User: My starting design is a nanobody against a Clostridium ATP-cone domain-containing protein. How does it sit?

Target: MVVSKKTGKKEEFDISKVRRSIANAGSDCNIMLTESDLLNVCRMIENTMKAMEKEETSSYEIFGLVVFKLRELNYTEVVHSYIRGALGITK

Nanobody: QLQLVESGGGLVQAGGSLRLSCTASGSTQLMGWFRQGPGKEREFVAVIIVDTGFTYYVDSVKGRFTISRDNAKNTLYLQMNSLKSEDTAVYYCAAGSGDEDKAKYWGKGTRVTVSS

Predicted complex (target, then binder):
Amino acid sequence: MVVSKKTGKKEEFDISKVRRSIANAGSDCNIMLTESDLLNVCRMIENTMKAMEKEETSSYEIFGLVVFKLRELNYTEVVHSYIRGALGITK
Amino acid sequence: QLQLVESGGGLVQAGGSLRLSCTASGSTQLMGWFRQGPGKEREFVAVIIVDTGFTYYVDSVKGRFTISRDNAKNTLYLQMNSLKSEDTAVYYCAAGSGDEDKAKYWGKGTRVTVSS
Repeated sequence: MVVSKKTGKKEEFDISKVRRSIANAGSDCNIMLTESDLLNVCRMIENTMKAMEKEETSSYEIFGLVVFKLRELNYTEVVHSYIRGALGITK
Repeated sequence: QLQLVESGGGLVQAGGSLRLSCTASGSTQLMGWFRQGPGKEREFVAVIIVDTGFTYYVDSVKGRFTISRDNAKNTLYLQMNSLKSEDTAVYYCAAGSGDEDKAKYWGKGTRVTVSS
């Protein structure tokens, strides 16, 4: 699956980038997600993307999926930290 | 450079309604509202992704606040109903920057005071 960037550039989807972003969001709000938690969330996101049956997506669509899955798992403070990072709000 | 200008703040009684506006000087897909209450850090309120229609709200405002965007006017709205004293804050509009840009885009804020 290919991800469209704001610049029009296309990249191959890389779940490790999503994993890192979630881990960073957790760290920024003093919630340390375990490796097992991260793998579980990332697996859920990958499964959802596969079920969408799309050849192309956008970083904004991935953002929405991440927020939705973290909310389903009740990682509310991590969700807020993740959104803050995406909007360029520092601390 | 993206410019954001908030408006619509004011004094309102608890239970009342207010609509905030944020006019952007350019287009962006990710926009949101944050607020800073007295002596508190800035906290997340709501976010919208324009092309997908995705919205997300902090639990304390869900069902009372509605975020929306008028694409023709490049204007973001926050409709605030059933206001409580705890909603008293300076409200800031924010827009996402791309990974290549470090510029942060938010306005000077608009003050909302909810009297009991």

Advisor: It lies mainly against the target's helices. Numbered sequentially rather than by antibody convention, binder Leu30 and Ile49 meet target Tyr60 and Phe63, binder Phe54 and Tyr56 share target Val67, and binder Phe34 covers target Leu87 and Ile89. Structures and outcomes alike are computed: a prediction, not an assay, decides each label.

User: Call the best design so far the baseline. Does G96F make a stronger binder, a weaker one, or no change?

Advisor: Weaker, by prediction. Binder Gly96 only grazes target Ala86 and Leu87. With phenylalanine the nanobody cannot be placed reliably, perhaps because the ring needs too much room.

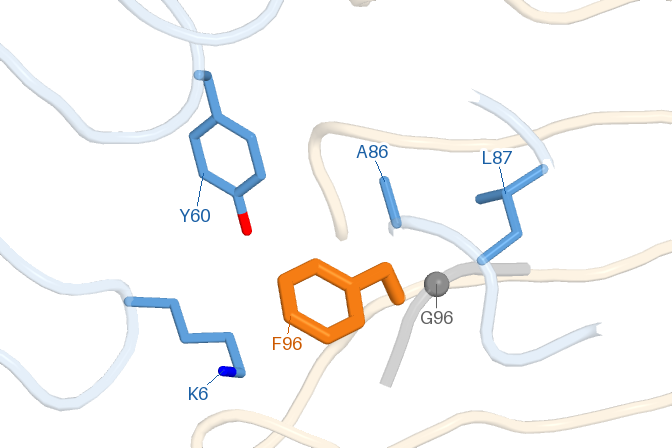
G96F beside target Ala86 and Leu87, with the old residue gray, the new one orange and target residues blue. Each close-up shows one of several predicted models, with close polar atoms joined by dashes; only those that persist from model to model count as bonds in the text.

User: Are V47F, Y56D and G98Q together beneficial, detrimental or neutral?

Advisor: Detrimental, as modelled. Binder Val47 rests on target Ile83, binder Tyr56 spans target Val67, Arg71, Val79 and Ile83, and binder Gly98 has no lasting contact. The variant's placement is uncertain, and no single mutation can be blamed.

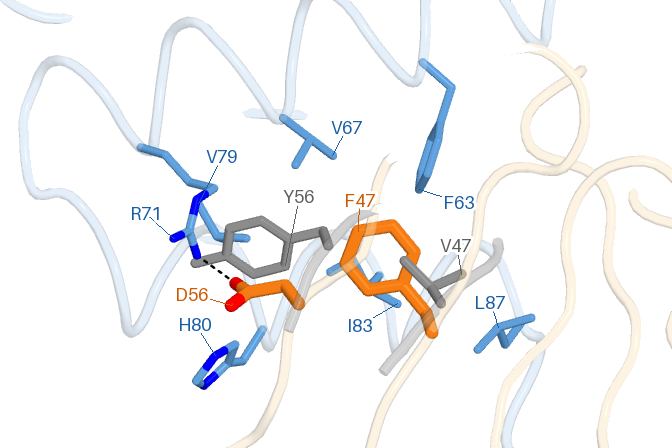
Y56D and V47F with target Val67, Arg71 and Ile83.

User: Does a variant with V47I, F54T and Y56T bind worse than the baseline?

Advisor: Yes, it is predicted to. It alters the contact with target Ile83 and removes both rings lying on target Val67, leaving no dependable pose. Short threonines may cover this largely nonpolar surface poorly.

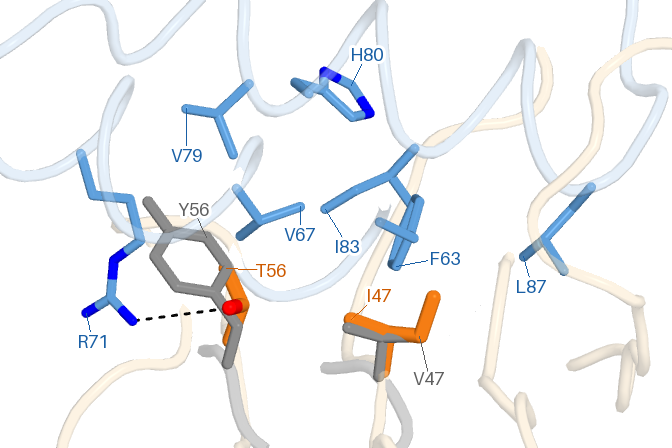
Y56T and V47I with target Val67, Val79 and Ile83.

User: And Y56T alone: stronger, weaker or unchanged?

Advisor: Predicted weaker, again without a clear binding arrangement. This mutation is therefore costly by itself. Threonine keeps a hydroxyl but probably cannot span target Val67, Arg71, Val79 and Ile83 as tyrosine does.

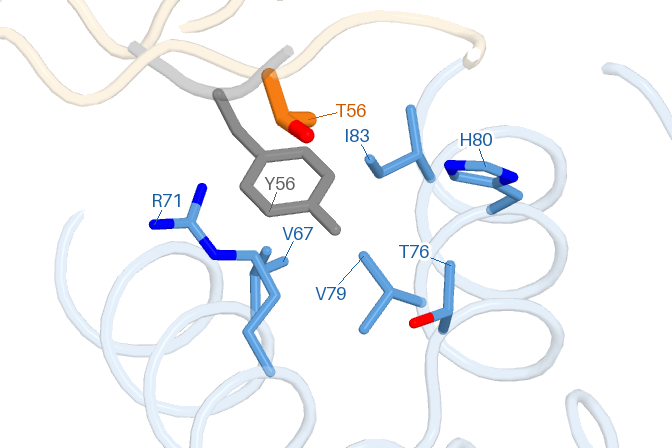
Y56T with target Val67, Arg71, Val79 and Ile83.

User: Which label fits I49V: beneficial, detrimental or neutral?

Advisor: Beneficial in the prediction, so it joins the baseline. Valine is one carbon smaller yet still meets target Tyr60 and Phe63, and binder Ala94 gains contact with target Leu87. Trimming the side chain may let the surfaces settle together.

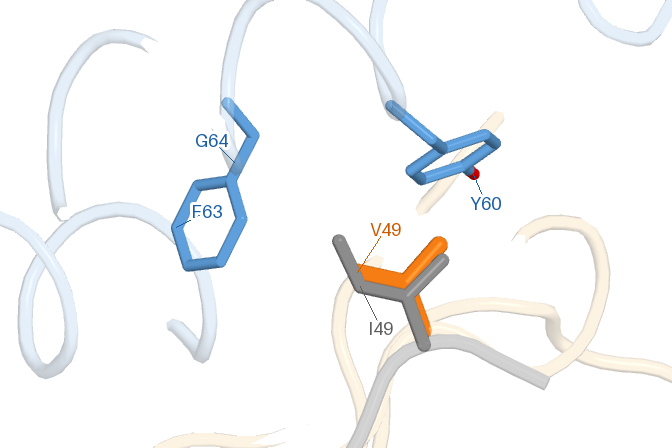
I49V with target Tyr60, Phe63 and Gly64.

User: Is V47W worse at binding than this baseline?

Advisor: Yes, far worse as computed. Binder Val47 now nestles against target Phe63 and Ile83, whereas tryptophan yields no trustworthy pose. Both are hydrophobic, so bulk is the likely problem.

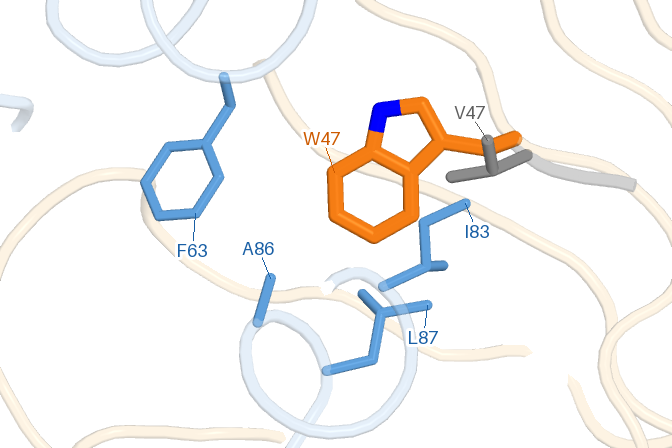
V47W with target Phe63 and Ile83.

User: Where does Y56R fall: stronger, weaker or no change?

Advisor: Much weaker, by prediction. Binder Tyr56 here adds a hydrogen bond with target Arg71 to its packing. The variant has no settled placement; arginine would plausibly bring positive charge near target Arg71 while giving up the ring's nonpolar face.

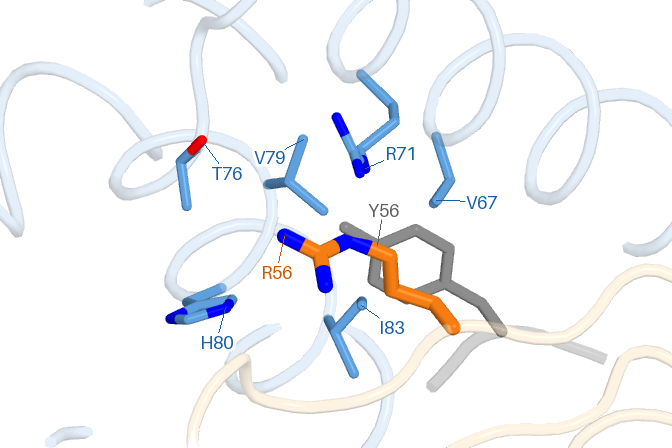
Y56R with target Val67, Arg71 and Ile83.

User: Is D51K beneficial, detrimental or neutral?

Advisor: Neutral as modelled, and it is not kept. Neither side chain holds a target contact, which may be why reversing the charge matters little. Elsewhere, binder Phe54 gains target Phe63, while binder Leu30 and Ala94 lose target Tyr60 and Leu87, respectively.

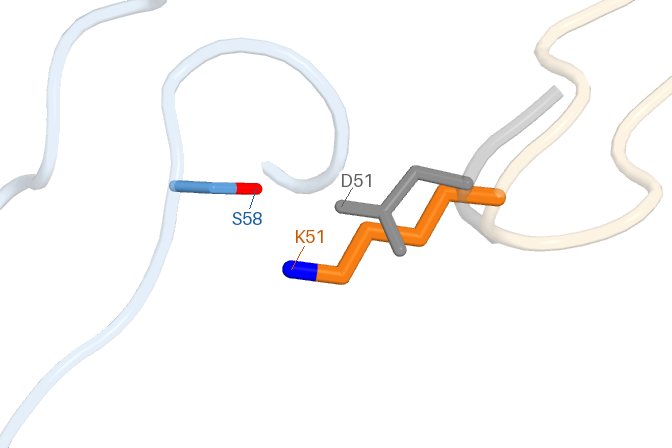
D51K with target Ser58.

User: Does S27D bind worse than the baseline?

Advisor: No, they are predicted to be comparable, and the baseline stands. Binder Ser27 has no regular partner, and aspartate only brushes target Lys6. The opposite charges form no salt bridge.

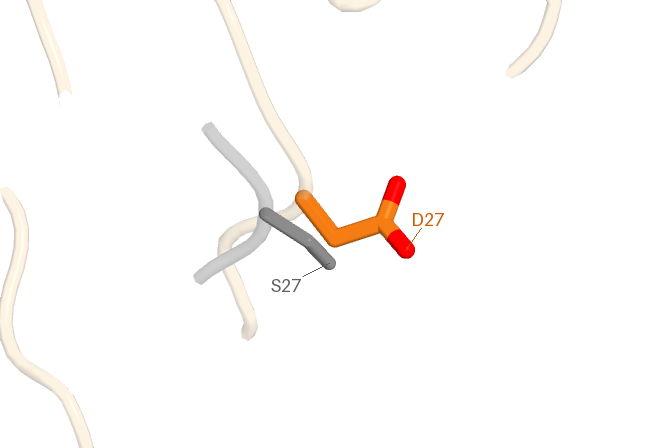
S27D, with no target residue near enough to draw.

User: Sort Y56N with A95L and A103M: stronger, weaker or unchanged?

Advisor: Weaker in the prediction. Binder Asn56 keeps only target Val67, losing tyrosine's wider packing and hydrogen bond. Binder Leu95 skims target Leu87 just as alanine does, and binder Met103 hardly reaches target Lys6. Binder Asp99 gains a hydrogen bond to target Ser59, but binder Lys62 nears the like-charged target Arg71. The missing ring is a plausible cause, though this trial does not isolate it.

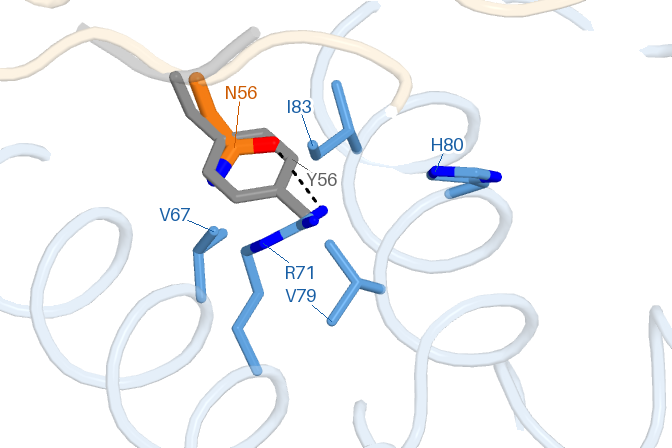
Y56N with target Val67, Arg71 and Ile83.

User: Choose a label for G96V: beneficial, detrimental or neutral.

Advisor: Beneficial, by a large predicted margin, and it is carried forward. Glycine's glancing touch becomes real packing on target Leu87. Binder Glu41 also gains target Lys91, while binder Ala94 loses target Ile89. Taken with G96F, this suggests a hydrophobic gap that fits valine but not a ring.

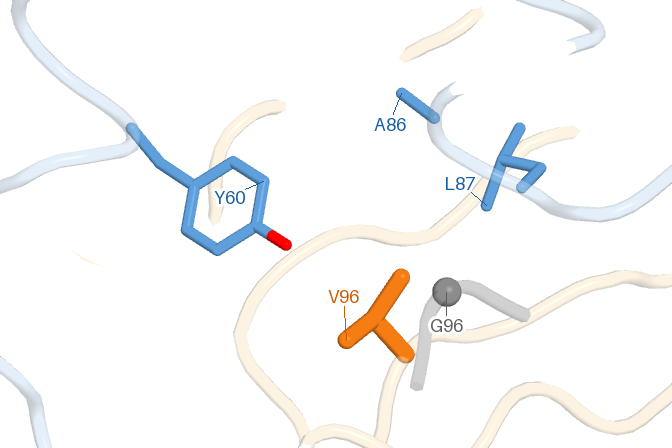
G96V with target Tyr60, Ala86 and Leu87.

User: Is L30I a worse binder than that baseline?

Advisor: Yes, far worse as modelled. Both isomers touch target Tyr60, Phe63 and Leu87, so their own contacts do not explain it. Branching nearer the backbone may shift the fit: binder Glu41, Val47 and Ala94 lose contacts, although binder Gln29 and Val58 gain some.

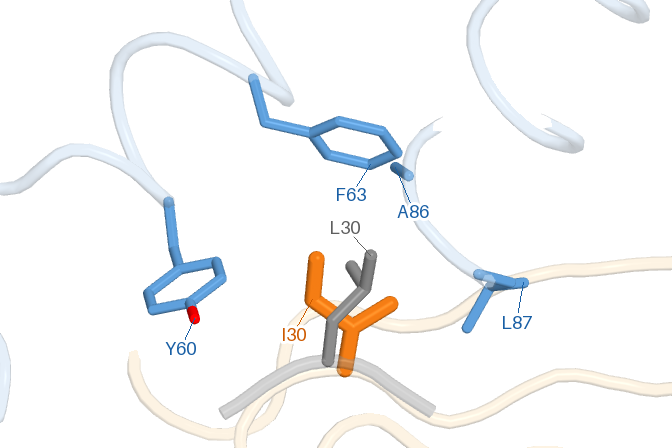
L30I with target Tyr60, Phe63 and Leu87.

User: Does F54L come out stronger, weaker or the same?

Advisor: Much weaker, as computed. Binder Phe54 lies across target Gly64, Val67 and Phe68, while leucine retains only the glycine. Hydrophobicity alone apparently cannot replace the ring's reach along this helix.

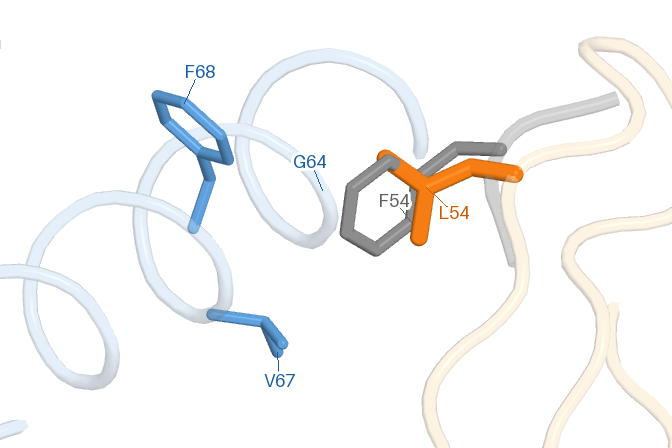
F54L with target Gly64, Val67 and Phe68.

User: What about Q29E, G32V and F54Q together: beneficial, detrimental or neutral?

Advisor: Predicted beneficial, and all three enter the baseline. Binder Glu29 keeps target Tyr60 and adds a salt bridge to target Lys6. Binder Val32 lightly touches target Ile83 as well as Leu87. Binder Gln54 gives up target Val67 and Phe68 but hydrogen-bonds to the backbone of target Gly64. The polar gains may outweigh packing lost here and at binder Leu30 and Val47, but no mutation earns the credit alone.

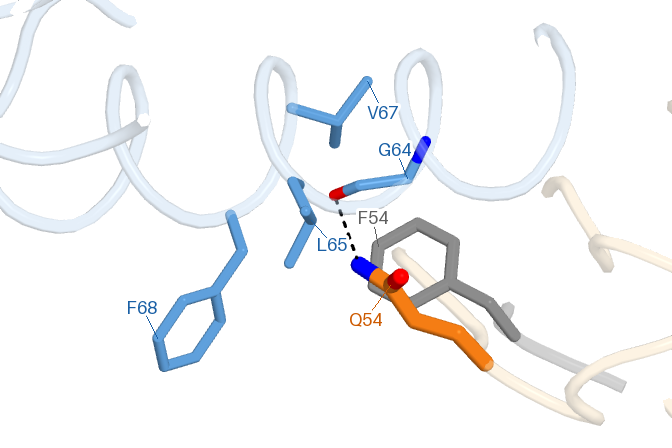
F54Q with target Gly64, Val67 and Phe68.

User: Does A94L bind worse than the new baseline?

Advisor: Yes, far worse by prediction. Binder Ala94 already reaches target Leu87 with just a methyl group. Leucine leaves the complex poorly defined, possibly through crowding.

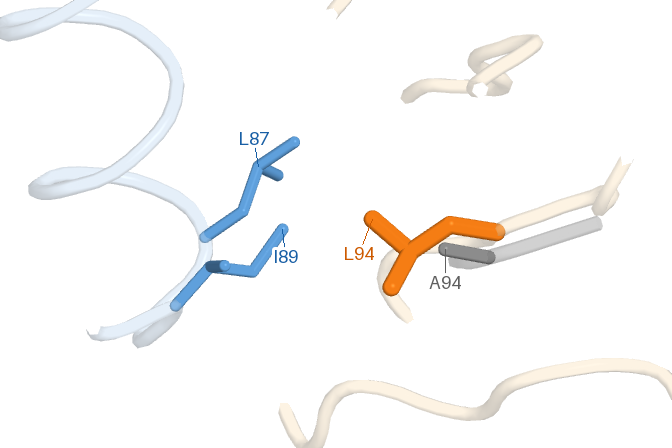
A94L with target Leu87 and Ile89.

User: Is the combination of E29Q, V96T and K102D stronger, weaker or unchanged?

Advisor: Much weaker, as modelled. Uncharged binder Gln29 loses the salt bridge to target Lys6, and the more polar binder Thr96 only grazes target Ala86 and Leu87, where valine presses on Tyr60 and Leu87. Binder Asp102 drops lysine's hydrogen bond to target Ser59 and its contact with target Tyr60. Binder Gly98 and Asp99 also lose hydrogen bonds. Any of these losses could contribute.

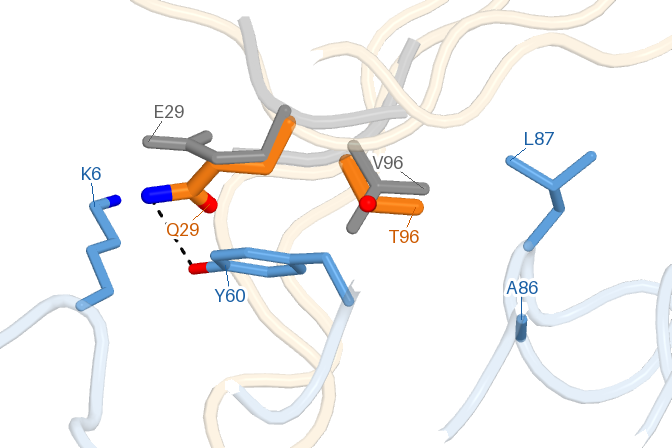
E29Q and V96T with target Lys6, Tyr60 and Leu87.

User: Would you label E29Y beneficial, detrimental or neutral?

Advisor: Strongly detrimental in the prediction, with no reliable pose. Binder Glu29 pairs with target Lys6 beside target Tyr60. Tyrosine lacks the charge for that salt bridge and may also be too bulky.

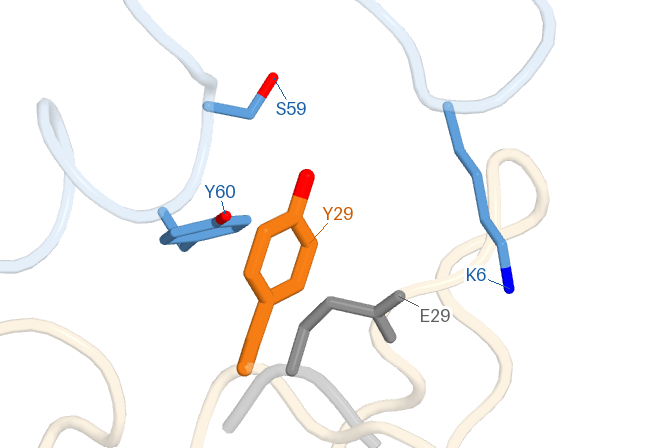
E29Y with target Lys6, Ser59 and Tyr60.

User: Is Y56E worse at binding than the baseline?

Advisor: Yes, far worse as computed. Glutamate forms a salt bridge with target Arg71 and touches target Val67 and Phe68. However, it gives up tyrosine's packing on target Val79, His80 and Ile83, along with the hydrogen bond to that histidine. Binder Lys102 also loses its bond to target Ser59. A charge pair seems a poor trade for broad aromatic coverage.

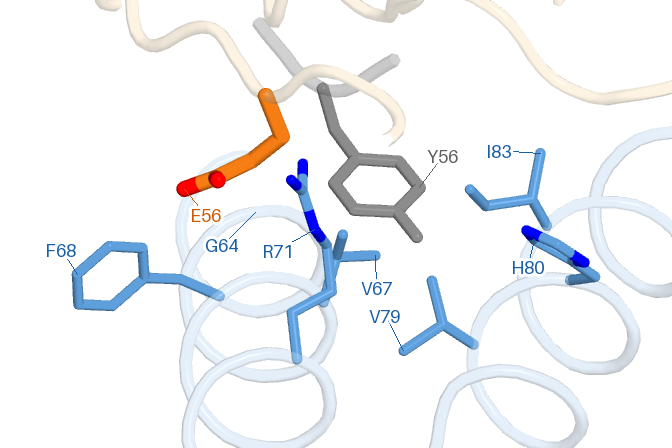
Y56E with target Val67, Phe68, Arg71 and His80.

User: Which design is best overall?

Advisor: The one carrying Q29E, G32V, I49V, F54Q and G96V. It is predicted to bind far better than the start, with a confidently modelled interface.

Its sequence: QLQLVESGGGLVQAGGSLRLSCTASGSTELMVWFRQGPGKEREFVAVIVVDTGQTYYVDSVKGRFTISRDNAKNTLYLQMNSLKSEDTAVYYCAAVSGDEDKAKYWGKGTRVTVSS

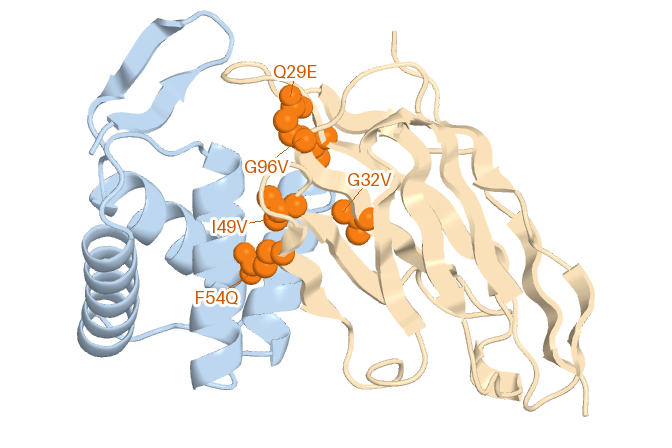
The final complex, with the target pale blue, the binder pale orange and side chains that differ from the start as orange spheres.

User: So what does this target want from a binder?

Advisor: The predictions favor a closely fitted hydrophobic center. Binder Tyr56 covers the target patch formed by Val67, Val79 and Ile83, and every variant replacing it fares worse. Binder Leu30 and Val49 suit target Tyr60, while compact binder Ala94 and Val96 suit target Leu87. Binder Phe34, Phe44 and Trp106 add aromatic packing, though no trial varies them.

Around that center, they favor polar side chains with definite partners: binder Glu29 with target Lys6, binder Gln54 with the target Gly64 backbone, and binder Lys102 with target Ser59. Support for the latter two comes only from combined mutations.

They disfavor extra bulk such as tryptophan at binder position 47, leucine at 94 or phenylalanine at 96, as well as tyrosine at 29 and short or charged side chains at 56. Even the mild-looking L30I and F54L carry large predicted costs, so shape appears to matter alongside hydrophobicity.